The target is a phosphoesterase from Nitrospinota bacterium.

Target sequence: MKLGLISDSHDRIPLVEKAVEIFNGANLDAVLHCGDFVSPFSMLPFQRLQTPFYAVFGNNDGEKAGLSKLFKENGWVLNDRPWTLELDGKRIAMLHEPTRMDEIIMKGGLDLIVFGHTHDKYFQRSGETLVVNPGEACGWVKGAASISIVDLEKSENTFINL

Starting nanobody, numbered sequentially along the chain: QVQLQESGGGLVQAGGSLRLSCAASGSSFRLLSVDWDRQAPGKQRELVATISDIFPIIYADSVKGRFTISRDNAKNTVYLQMNSLKPEDTAVYYCNAAVALTEYYNKVYWGQGTQVTVSS

Predicted starting complex, target first:
């Protein structure tokens, strides 16, 4: 299973457009967004996305009704964090803030934890669980914009600069 | 390529101590995280402890207060100090590491395992 990972896009529409283009060229099973979109307008580029799209709210996502309506209209899935989902037998936890990470890891049964909030790229393995932060898609806080592609079968992660 | 080599296993009596080492070697890499897993005969592999650069150290409930994970970045080596050992700690102990091979590419590597046997 190959997944596209994006977080903390913060209204940076040109970089979201670039991310969607990269994801569409990568033969992915799905794309996950770990929150801090900010406005519904910033999500319109995902209408071109060729995969299923799953997301969680972040701490800066105040237009919850507008975001929820947009996601529903496009057949995308949006939940509050933390959210555990299953894709083709793989169990994935989506967070925004990396709180209670030890409890989530030790509960077990996860193939992947994806989070955002810190704007830092991150990759770890704990037990059979991969833990990934794709970095910030906006590039404003840390000065570098990124997304990632994770391969759950190979236990590999590739960061891609935007 | 990165190789992980475990050492320090052996036979010890209940209540005793062992120190496991996991040495990472290879060209052009950086350790991101290291965990110790264990697998007893007929049991599933379980996480024992995890150490990384950023997040707090994690221990399994069954080993808290008895085991301590630590790292020496200069030697690319991670240690598991195991105190107050119990027969239930008998297992093959594996280290595995998340590694940055380049600034953009990460992969997981596994050690070969070291046997720990705790006799009553």
């Amino acid at each position: 299973m190959k997944l596209g990972l994006i977080s903390d896009s913060h209204d940076r529409i040109p970089l979201v457009e670039k991310a969607v283009e990269i994801f569409n060229g990568a033969n992915l099973d799905a794309v996950l967004h770990c929150g801090d979109f900010v406005s519904p307008f910033s999500m319109l580029p995902f209408q071109r996305l060729q995969t299923p799209f799953y997301a969680v709210f972040g701490n800066n996502d105040g237009e919850k009704a507008g975001l929820s309506k947009l996601f529903k209209e496009n057949g995308w899935v949006l939940n509050d964090r933390p959210w555990t989902l299953e894709l083709d037998g793989k169990r994935i936890a989506m967070l925004h803030e990396p709180t209670r990470m030890d409890e989530i890891i030790m509960k077990g049964g996860l193939d992947l934890i994806v989070f955002g909030h810190t704007h830092d790229k991150y990759f770890q393995r704990s037990g059979e669980t991969l833990v990934v932060n794709p970095g910030e898609a906006c590039g404003w806080v840390k000065g570098a914009a990124s997304i990632s592609i994770v391969d759950l079968e190979k236990s590999e992660n590739t960061f891609i600069n935007l | 390529q990165v190789q992980l080599q475990e050492s320090g296993g052996g036979l010890v009596q209940a209540g005793g101590s062992l120190r496991l080492s996991c040495a990472a070697s290879g060209s052009s890499f950086r350790l991101l995280s290291v965990d110790w897993d264990r697998q007893a005969p007929g049991k599933q592999r379980e996480l024992v402890a995890t150490i990384s650069d950023i997040f707090p150290i994690i221990y399994a409930d069954s080993v808290k207060g008895r085991f301590t994970i630590s790292r020496d970045n200069a030697k690319n080596t991670v240690y598991l100090q195991m105190n107050s050992l119990k027969p239930e700690d008998t297992a093959v102990y594996y280290c595995n590491a998340a590694v940055a091979l380049t600034e953009y590419y990460n992969k997981v590597y596994w050690g070969q395992g070291t046997q720990v046997t705790v006799s009553s």

All structures and binding effects described here come from computation, not measurement.

Round 1 applies Tyr104Ala and Asn106Tyr to CDR3 of the starting nanobody, our first template. Tyr104 packs against and hydrogen-bonds to the target's Phe159 and Asn161, while Asn106 touches Phe123 and hydrogen-bonds to Asn157. The predicted binding verdict is strongly unfavorable. No reliable pose emerges, so new contacts can't be read. Removing one ring and adding another may spoil the loop's fit along this target strand.

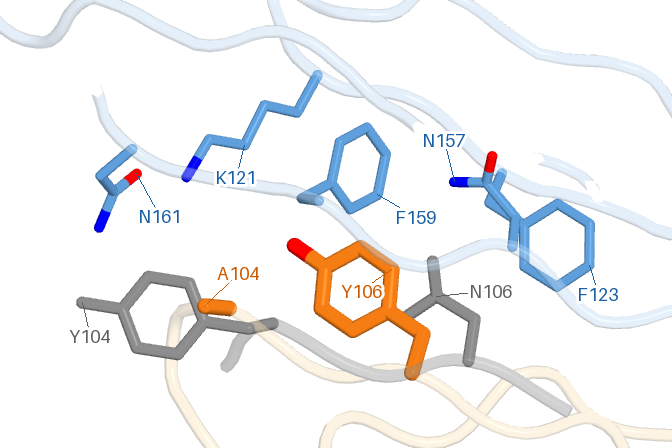
Tyr104Ala and Asn106Tyr near the target's Phe123, Asn157, Phe159 and Asn161, with old side chains gray, new ones orange and target residues blue. Dashes in these pictures mark polar contacts in a single prediction; a bond that most other predictions lack is treated as absent in the text.

Round 2 pairs Phe55Leu in CDR2 with Asn106Gln. Phe55 rests on the target's Pro98, Phe115 and Tyr122, and Asn106 bonds to Asn157. The pair is predicted to underperform the template. Gln106 keeps those bonds and also reaches Phe159, but Leu55 retains only Tyr122. The likelier cost is that leucine covers less of this hydrophobic patch.

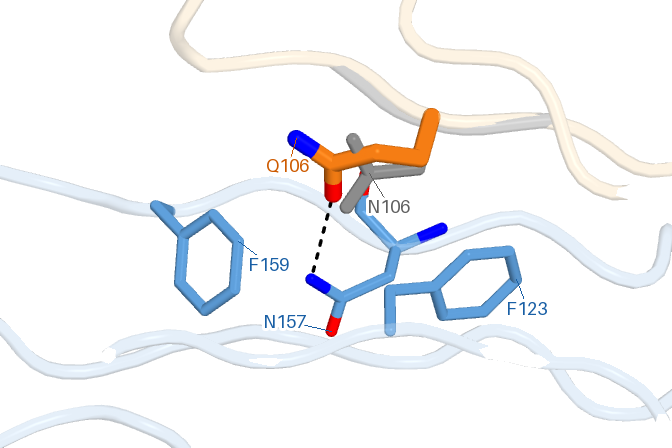
Asn106Gln with the target's Phe123, Asn157 and Phe159.

Round 3 combines Phe55Trp, on that same patch, with Val108Ile in CDR3. Val108 touches the target's Phe123, Arg125 and Ser155, and shares a backbone hydrogen bond with Ser155. Predicted binding is lower. Trp55 adds Met101 and Ile108 adds Leu130, but the Ser155 bond disappears, as do hydrogen bonds from the binder's Ser33 to Arg125 and Ser52 to Gln124. Extra bulk may be pushing polar partners out of alignment.

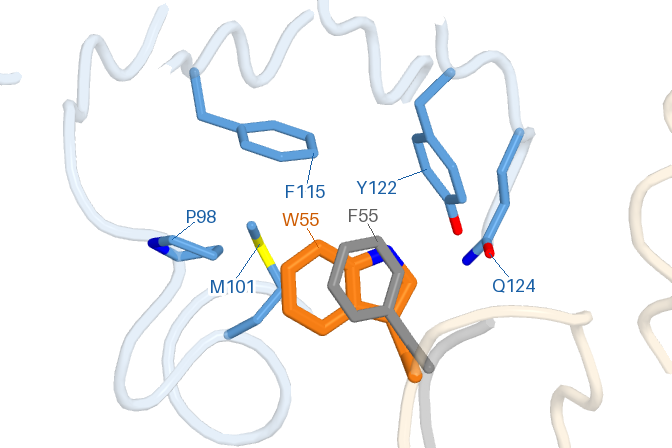
Phe55Trp with the target's Pro98, Met101, Phe115, Tyr122 and Gln124.

Round 4 tries Phe55Val and Tyr104Gly, replacing the rings that lie on the target's Tyr122 patch and on Phe159 and Asn161. Our model suggests that this severely hinders recognition. It cannot place the binder with confidence, plausibly because two separate anchors shrink at once.

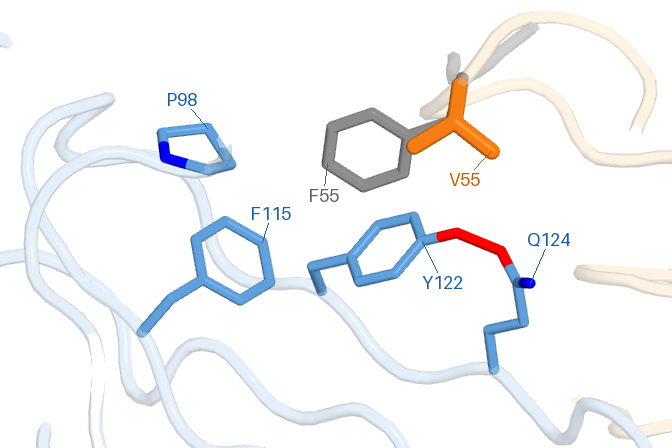
Phe55Val overlaid on the template's pose, near the target's Pro98, Phe115, Tyr122 and Gln124.

Round 5 makes Ser33Asp in CDR1 and Ala98Val in CDR3. Ser33 touches the target's Gln124 and hydrogen-bonds to the Arg125 backbone, and Ala98 sits against Phe123 and Gln124. The computed verdict is heavily against the pair, with no trustworthy pose. Both original residues are small and close to the target strand, so there may be little room for a carboxylate or a branched side chain.

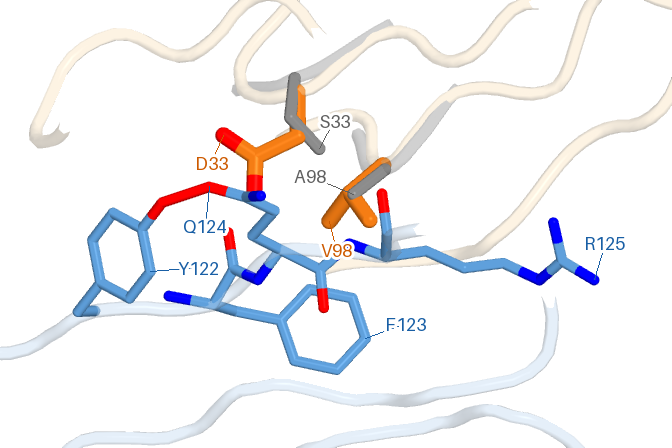
Ser33Asp and Ala98Val overlaid on the template's pose, beside target residues Tyr122 to Arg125.

Round 6 brings Leu32Ile in CDR1 and Tyr105Phe in CDR3. Leu32 touches the target's Phe123, and Tyr105 leans on and hydrogen-bonds to Glu156. The variant is predicted to fall far behind the template, and its placement is uncertain. Phenylalanine lacks the bonding hydroxyl and isoleucine branches nearer the backbone, but the original contacts don't explain so large a drop.

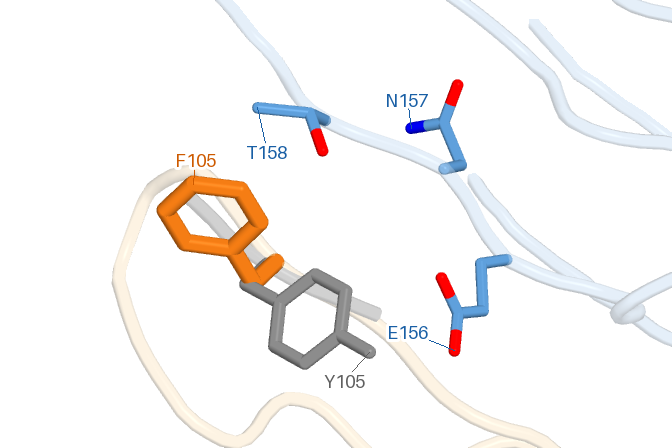
Tyr105Phe overlaid on the template's pose, near the target's Glu156, Asn157 and Thr158.

Round 7 joins Asp35Leu in CDR1 with Tyr104Gly. Asp35 forms a salt bridge with the target's Arg125, touches Ser126 and hydrogen-bonds to the Gly127 backbone, while Tyr104 covers Phe159 and Asn161. Modelled binding is much lower, again without a dependable pose. Leucine can make neither of aspartate's polar interactions and glycine has no side chain to pack, so either could be responsible.

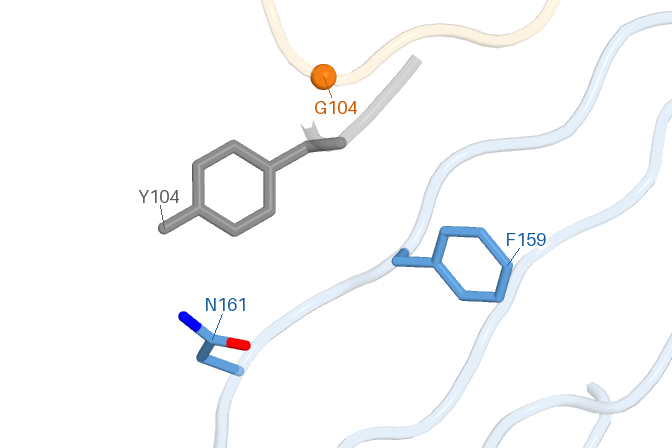
Tyr104Gly overlaid on the template's pose, with the target's Phe159 and Asn161.

Round 8 tests Ser52Thr in CDR2 and Tyr105Arg. The old residues hydrogen-bond to the target's Gln124 and Glu156, respectively. The model suggests that recognition is essentially unchanged, and the template stays. Thr52 rests against Gln124 without the bond, and Arg105 only grazes Asn157 and Thr158. The binder's Asp35 and Asp37 also lose their salt bridges to Arg125. The contacts don't show what offsets these losses.

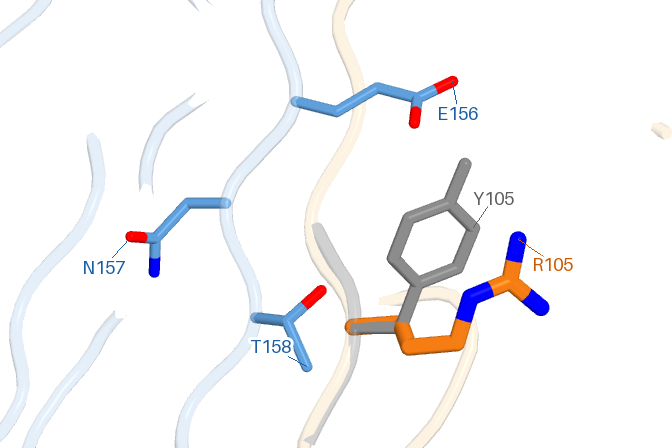
Tyr105Arg with the target's Glu156, Asn157 and Thr158.

Round 9 introduces Leu32Met and Asn96Asp. Leu32 touches the target's Phe123, and Asn96, in CDR3, lies against Arg125. The predicted verdict is favorable, and this becomes the template. Met32 keeps the Phe123 contact. Asp96 forms a salt bridge with Arg125, while the binder's Asp35 and Asp37 lose theirs. The arginine changes partners, so the gain can't simply be put down to an extra bridge, and methionine's flexibility may contribute.

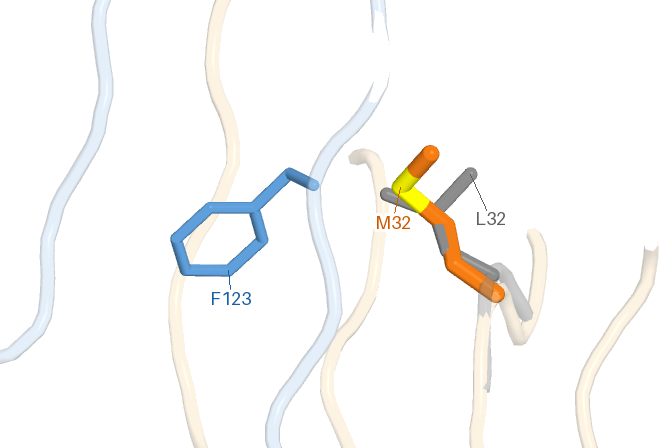
Leu32Met with the target's Phe123.

Round 10 adds Asp96Pro and Tyr105Arg. Asp96 bridges to the target's Arg125, and Tyr105 bonds to Glu156. The pair is predicted to outperform the template and replaces it, with Met32 carried along. Pro96 still lies against Arg125, whose bridges to the binder's Asp35 and Asp37 return. Arg105 merely brushes Asn157, and the binder's Met32 and Trp110 lose contact with Phe123 and Ser155, respectively. Proline may stiffen the base of CDR3 while freeing Arg125 for two acidic partners, though neither mutation is tested alone.

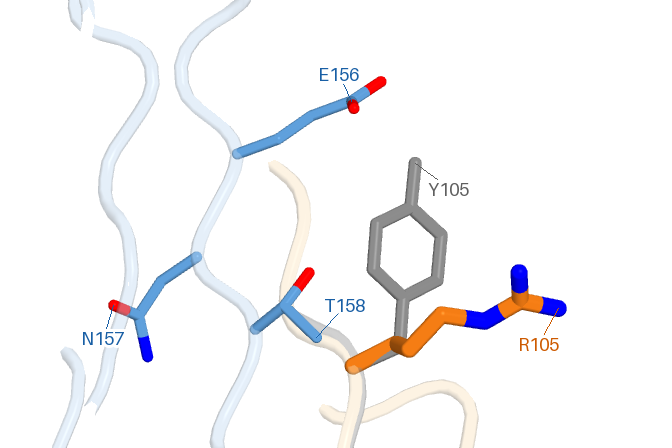
Tyr105Arg beside the target's Glu156, Asn157 and Thr158.

Round 11 changes CDR2 with Ser52Gly and Ile58Leu. Ser52 touches and hydrogen-bonds to the target's Gln124, and Ile58 meets Asp102, Ile105 and Met106 on a target helix. Computed binding is far lower. Gly52 hardly reaches Gln124 and Leu58 loses Met106. The binder's Thr50 stops packing against Ser126, though Met32 regains Phe123. Looser packing across CDR2, perhaps with added flexibility from glycine, is a reasonable explanation.

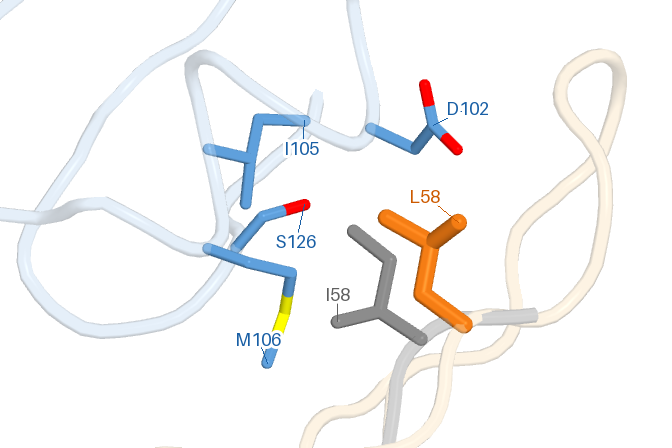
Ile58Leu with the target's Asp102, Ile105, Met106 and Ser126.

Round 12 makes Tyr104His and Asn106Asp. Tyr104 engages the target's Phe159 and Asn161, and Asn106 touches Phe123 and both packs against and bonds to Asn157. Our model suggests that the pair hinders recognition. His104 keeps only the backbone bond to Phe159, while Asp106 holds its hydrogen bonds but packs only against Phe123. Histidine probably lacks tyrosine's reach, and a new negative charge near the target's Glu156 may not help.

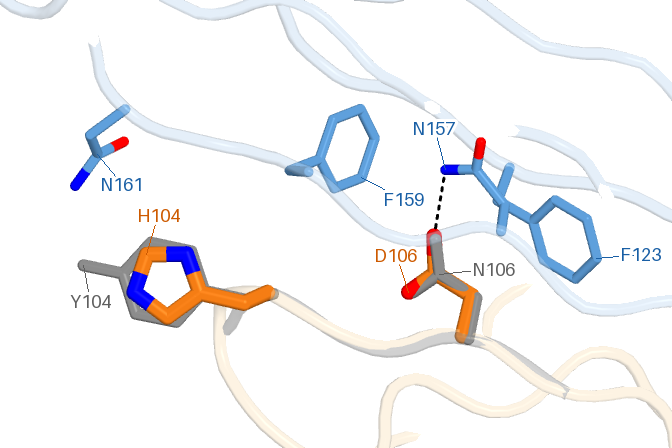
Tyr104His and Asn106Asp with the target's Phe123, Asn157, Phe159 and Asn161.

Round 13 combines Ile54Phe in CDR2 with Val108Asp. Ile54 touches the target's Tyr122, and Val108 nestles among Phe123, Arg125 and Ser155. The predicted verdict is sharply unfavorable, and no convincing pose is found. Even with Arg125 nearby, burying a carboxylate against Phe123 is probably costly, and the larger ring at 54 may crowd Tyr122.

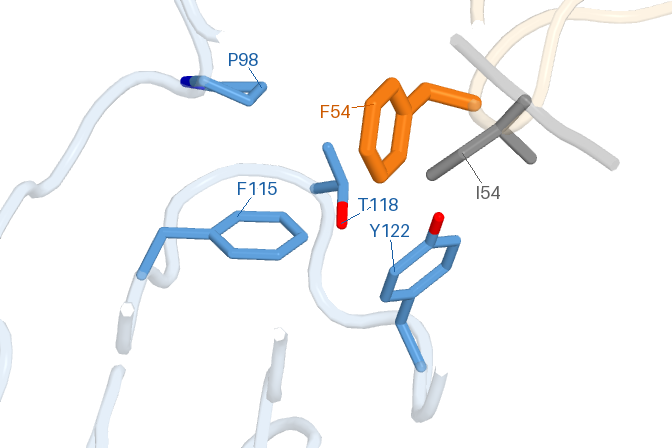
Ile54Phe with the target's Pro98, Phe115, Thr118 and Tyr122.

Round 14 tries Ser52Tyr and Arg105Val. Ser52 bonds to the target's Gln124, whereas Arg105 has only a glancing contact with Asn157. The variant is predicted to trail the template by a wide margin. Tyr52 still touches and bonds to Gln124, and Val105 skims Glu156, Asn157 and Thr158. Elsewhere, the binder's Phe55, Asn106 and Lys107 lose packing against Phe115, Asn157 and Glu156, respectively. A bulky ring at 52 may shift the whole binder, though valine could also disturb its CDR3 neighbors.

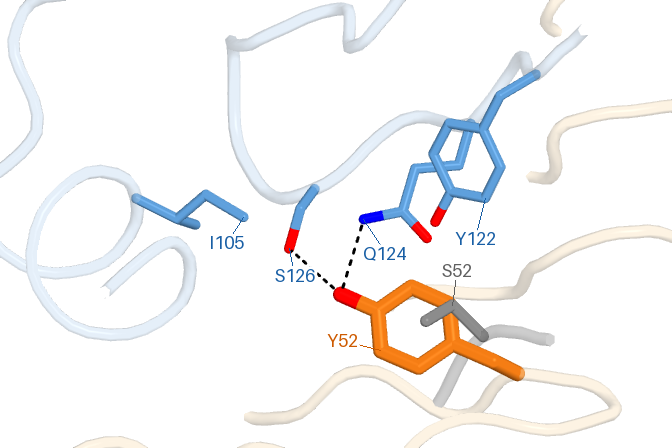
Ser52Tyr with the target's Ile105, Tyr122, Gln124 and Ser126.

Round 15 pairs Phe55Leu with Asn106Glu. In this template Phe55 covers the target's Pro98, Met101, Phe115 and Tyr122, and Asn106 sits against Phe123 and Asn157. Predicted binding is much lower. Leu55 loses Pro98 and Phe115, as in round 2. Glu106 keeps the hydrogen bonds but trades packing against Asn157 for Phe159, and the binder's Thr50 loses packing against Ser126. An underfilled patch, possibly compounded by added negative charge, would account for the drop.

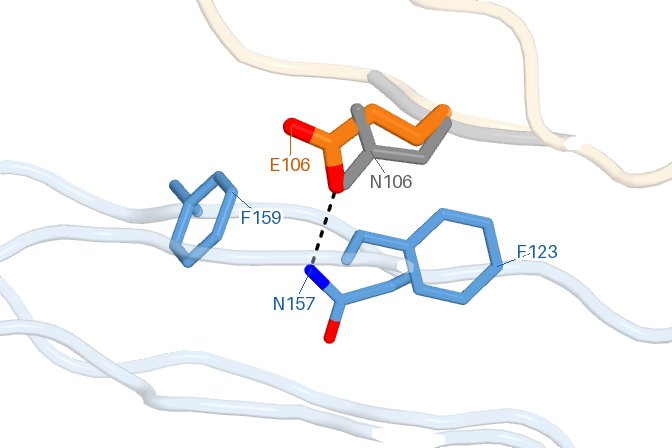
Asn106Glu with the target's Phe123, Asn157 and Phe159.

Round 16 applies Lys107Asp and Val108Leu in CDR3. Lys107 forms a salt bridge with the target's Glu156, next to Val108's backbone bond with Ser155. The model suggests that recognition is badly impaired, and it settles on no reliable pose. Charge reversal presumably turns attraction into repulsion, and leucine may be too large for valine's niche.

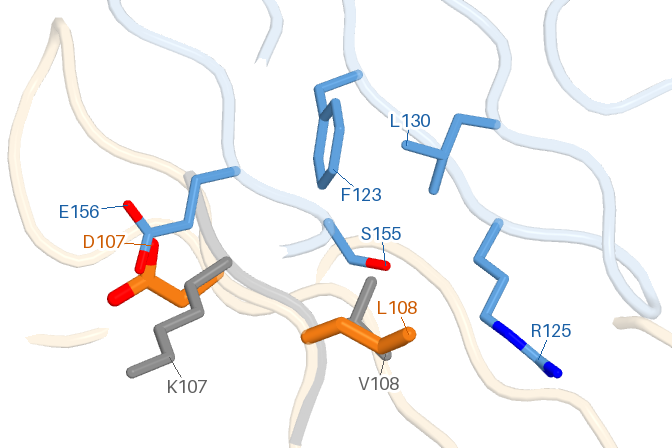
Lys107Asp and Val108Leu overlaid on the template's pose, with the target's Phe123, Arg125, Leu130, Ser155 and Glu156.

Round 17 combines Ile58Leu and Val108Ala. Ile58 lies on the target's helix, and Val108 touches Phe123, Arg125 and Ser155. The computed verdict is strongly unfavorable. Leu58 keeps all its helix partners, and Ala108 keeps the backbone bond but stops packing against Ser155. The binder's Thr50 and Asn106 lose packing against Ser126 and Asn157. New contacts, from Met32 to Phe123, Leu47 to Met106 and a salt bridge from Arg105 to Glu156, evidently don't compensate. Alanine may leave a gap, although Leu58 appears in two poor variants and could share the blame.

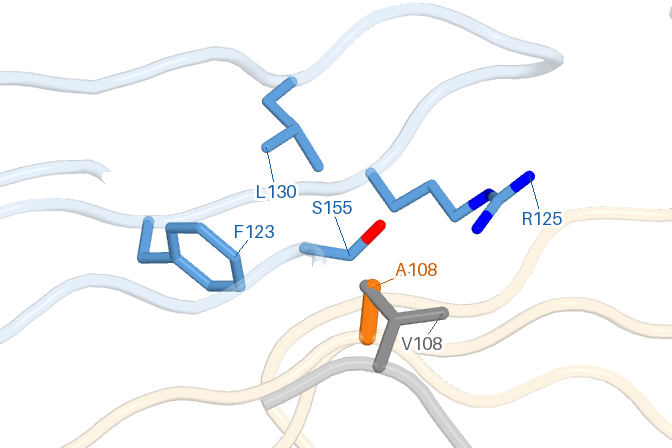
Val108Ala with the target's Phe123, Arg125, Leu130 and Ser155.

The best design overall is the round 10 template, carrying Leu32Met, Asn96Pro and Tyr105Arg relative to the start. It is predicted to bind far better than the starting nanobody, with moderate confidence in the interface. In its final model, Met32 touches the target's Tyr122.

Final sequence: QVQLQESGGGLVQAGGSLRLSCAASGSSFRLMSVDWDRQAPGKQRELVATISDIFPIIYADSVKGRFTISRDNAKNTVYLQMNSLKPEDTAVYYCPAAVALTEYRNKVYWGQGTQVTVSS

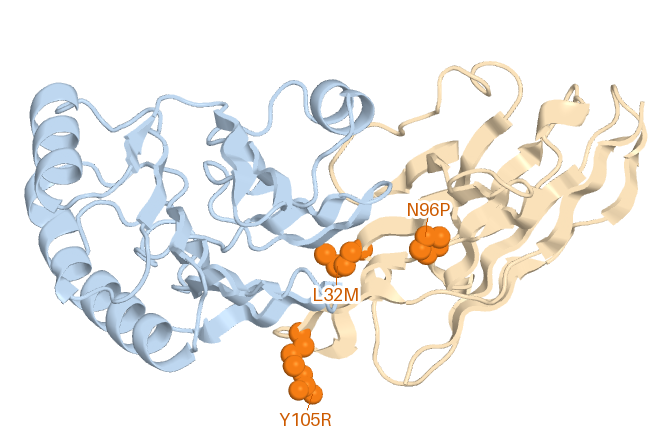
The final complex, with the target pale blue, the binder pale orange and side chains that differ from the start as orange spheres.

Because every mutation came with a partner, preferences at single positions are inferences. Along the target strand from Tyr122 to Ser126, the predictions favor small binder residues that fit closely: Ser33, Thr50 and Ser52 for hydrogen bonds and Ala98 for packing, with methionine at 32. The target's Arg125 is best served by acidic Asp35 and Asp37 with a neutral proline at 96, although the binder's Arg45 remains a like charge nearby. The hydrophobic patch of Pro98, Met101, Phe115 and Tyr122 suits phenylalanine at 55, with isoleucine at 54 beside it and at 58 on the helix.

Along the target strand from Ser155 to Asn161, the predictions favor CDR3 backbone hydrogen bonds supported by tyrosine at 104, asparagine at 106, a positive lysine at 107 facing Glu156, and valine at 108. Position 105 accepts arginine while contributing little direct contact. They argue against shrinking the rings at 55 and 104, resizing Val108, putting glycine or a large ring at 52, and adding acids at 106 to 108. Extra contacts are no guarantee of better predicted binding when they come at the expense of the existing fit.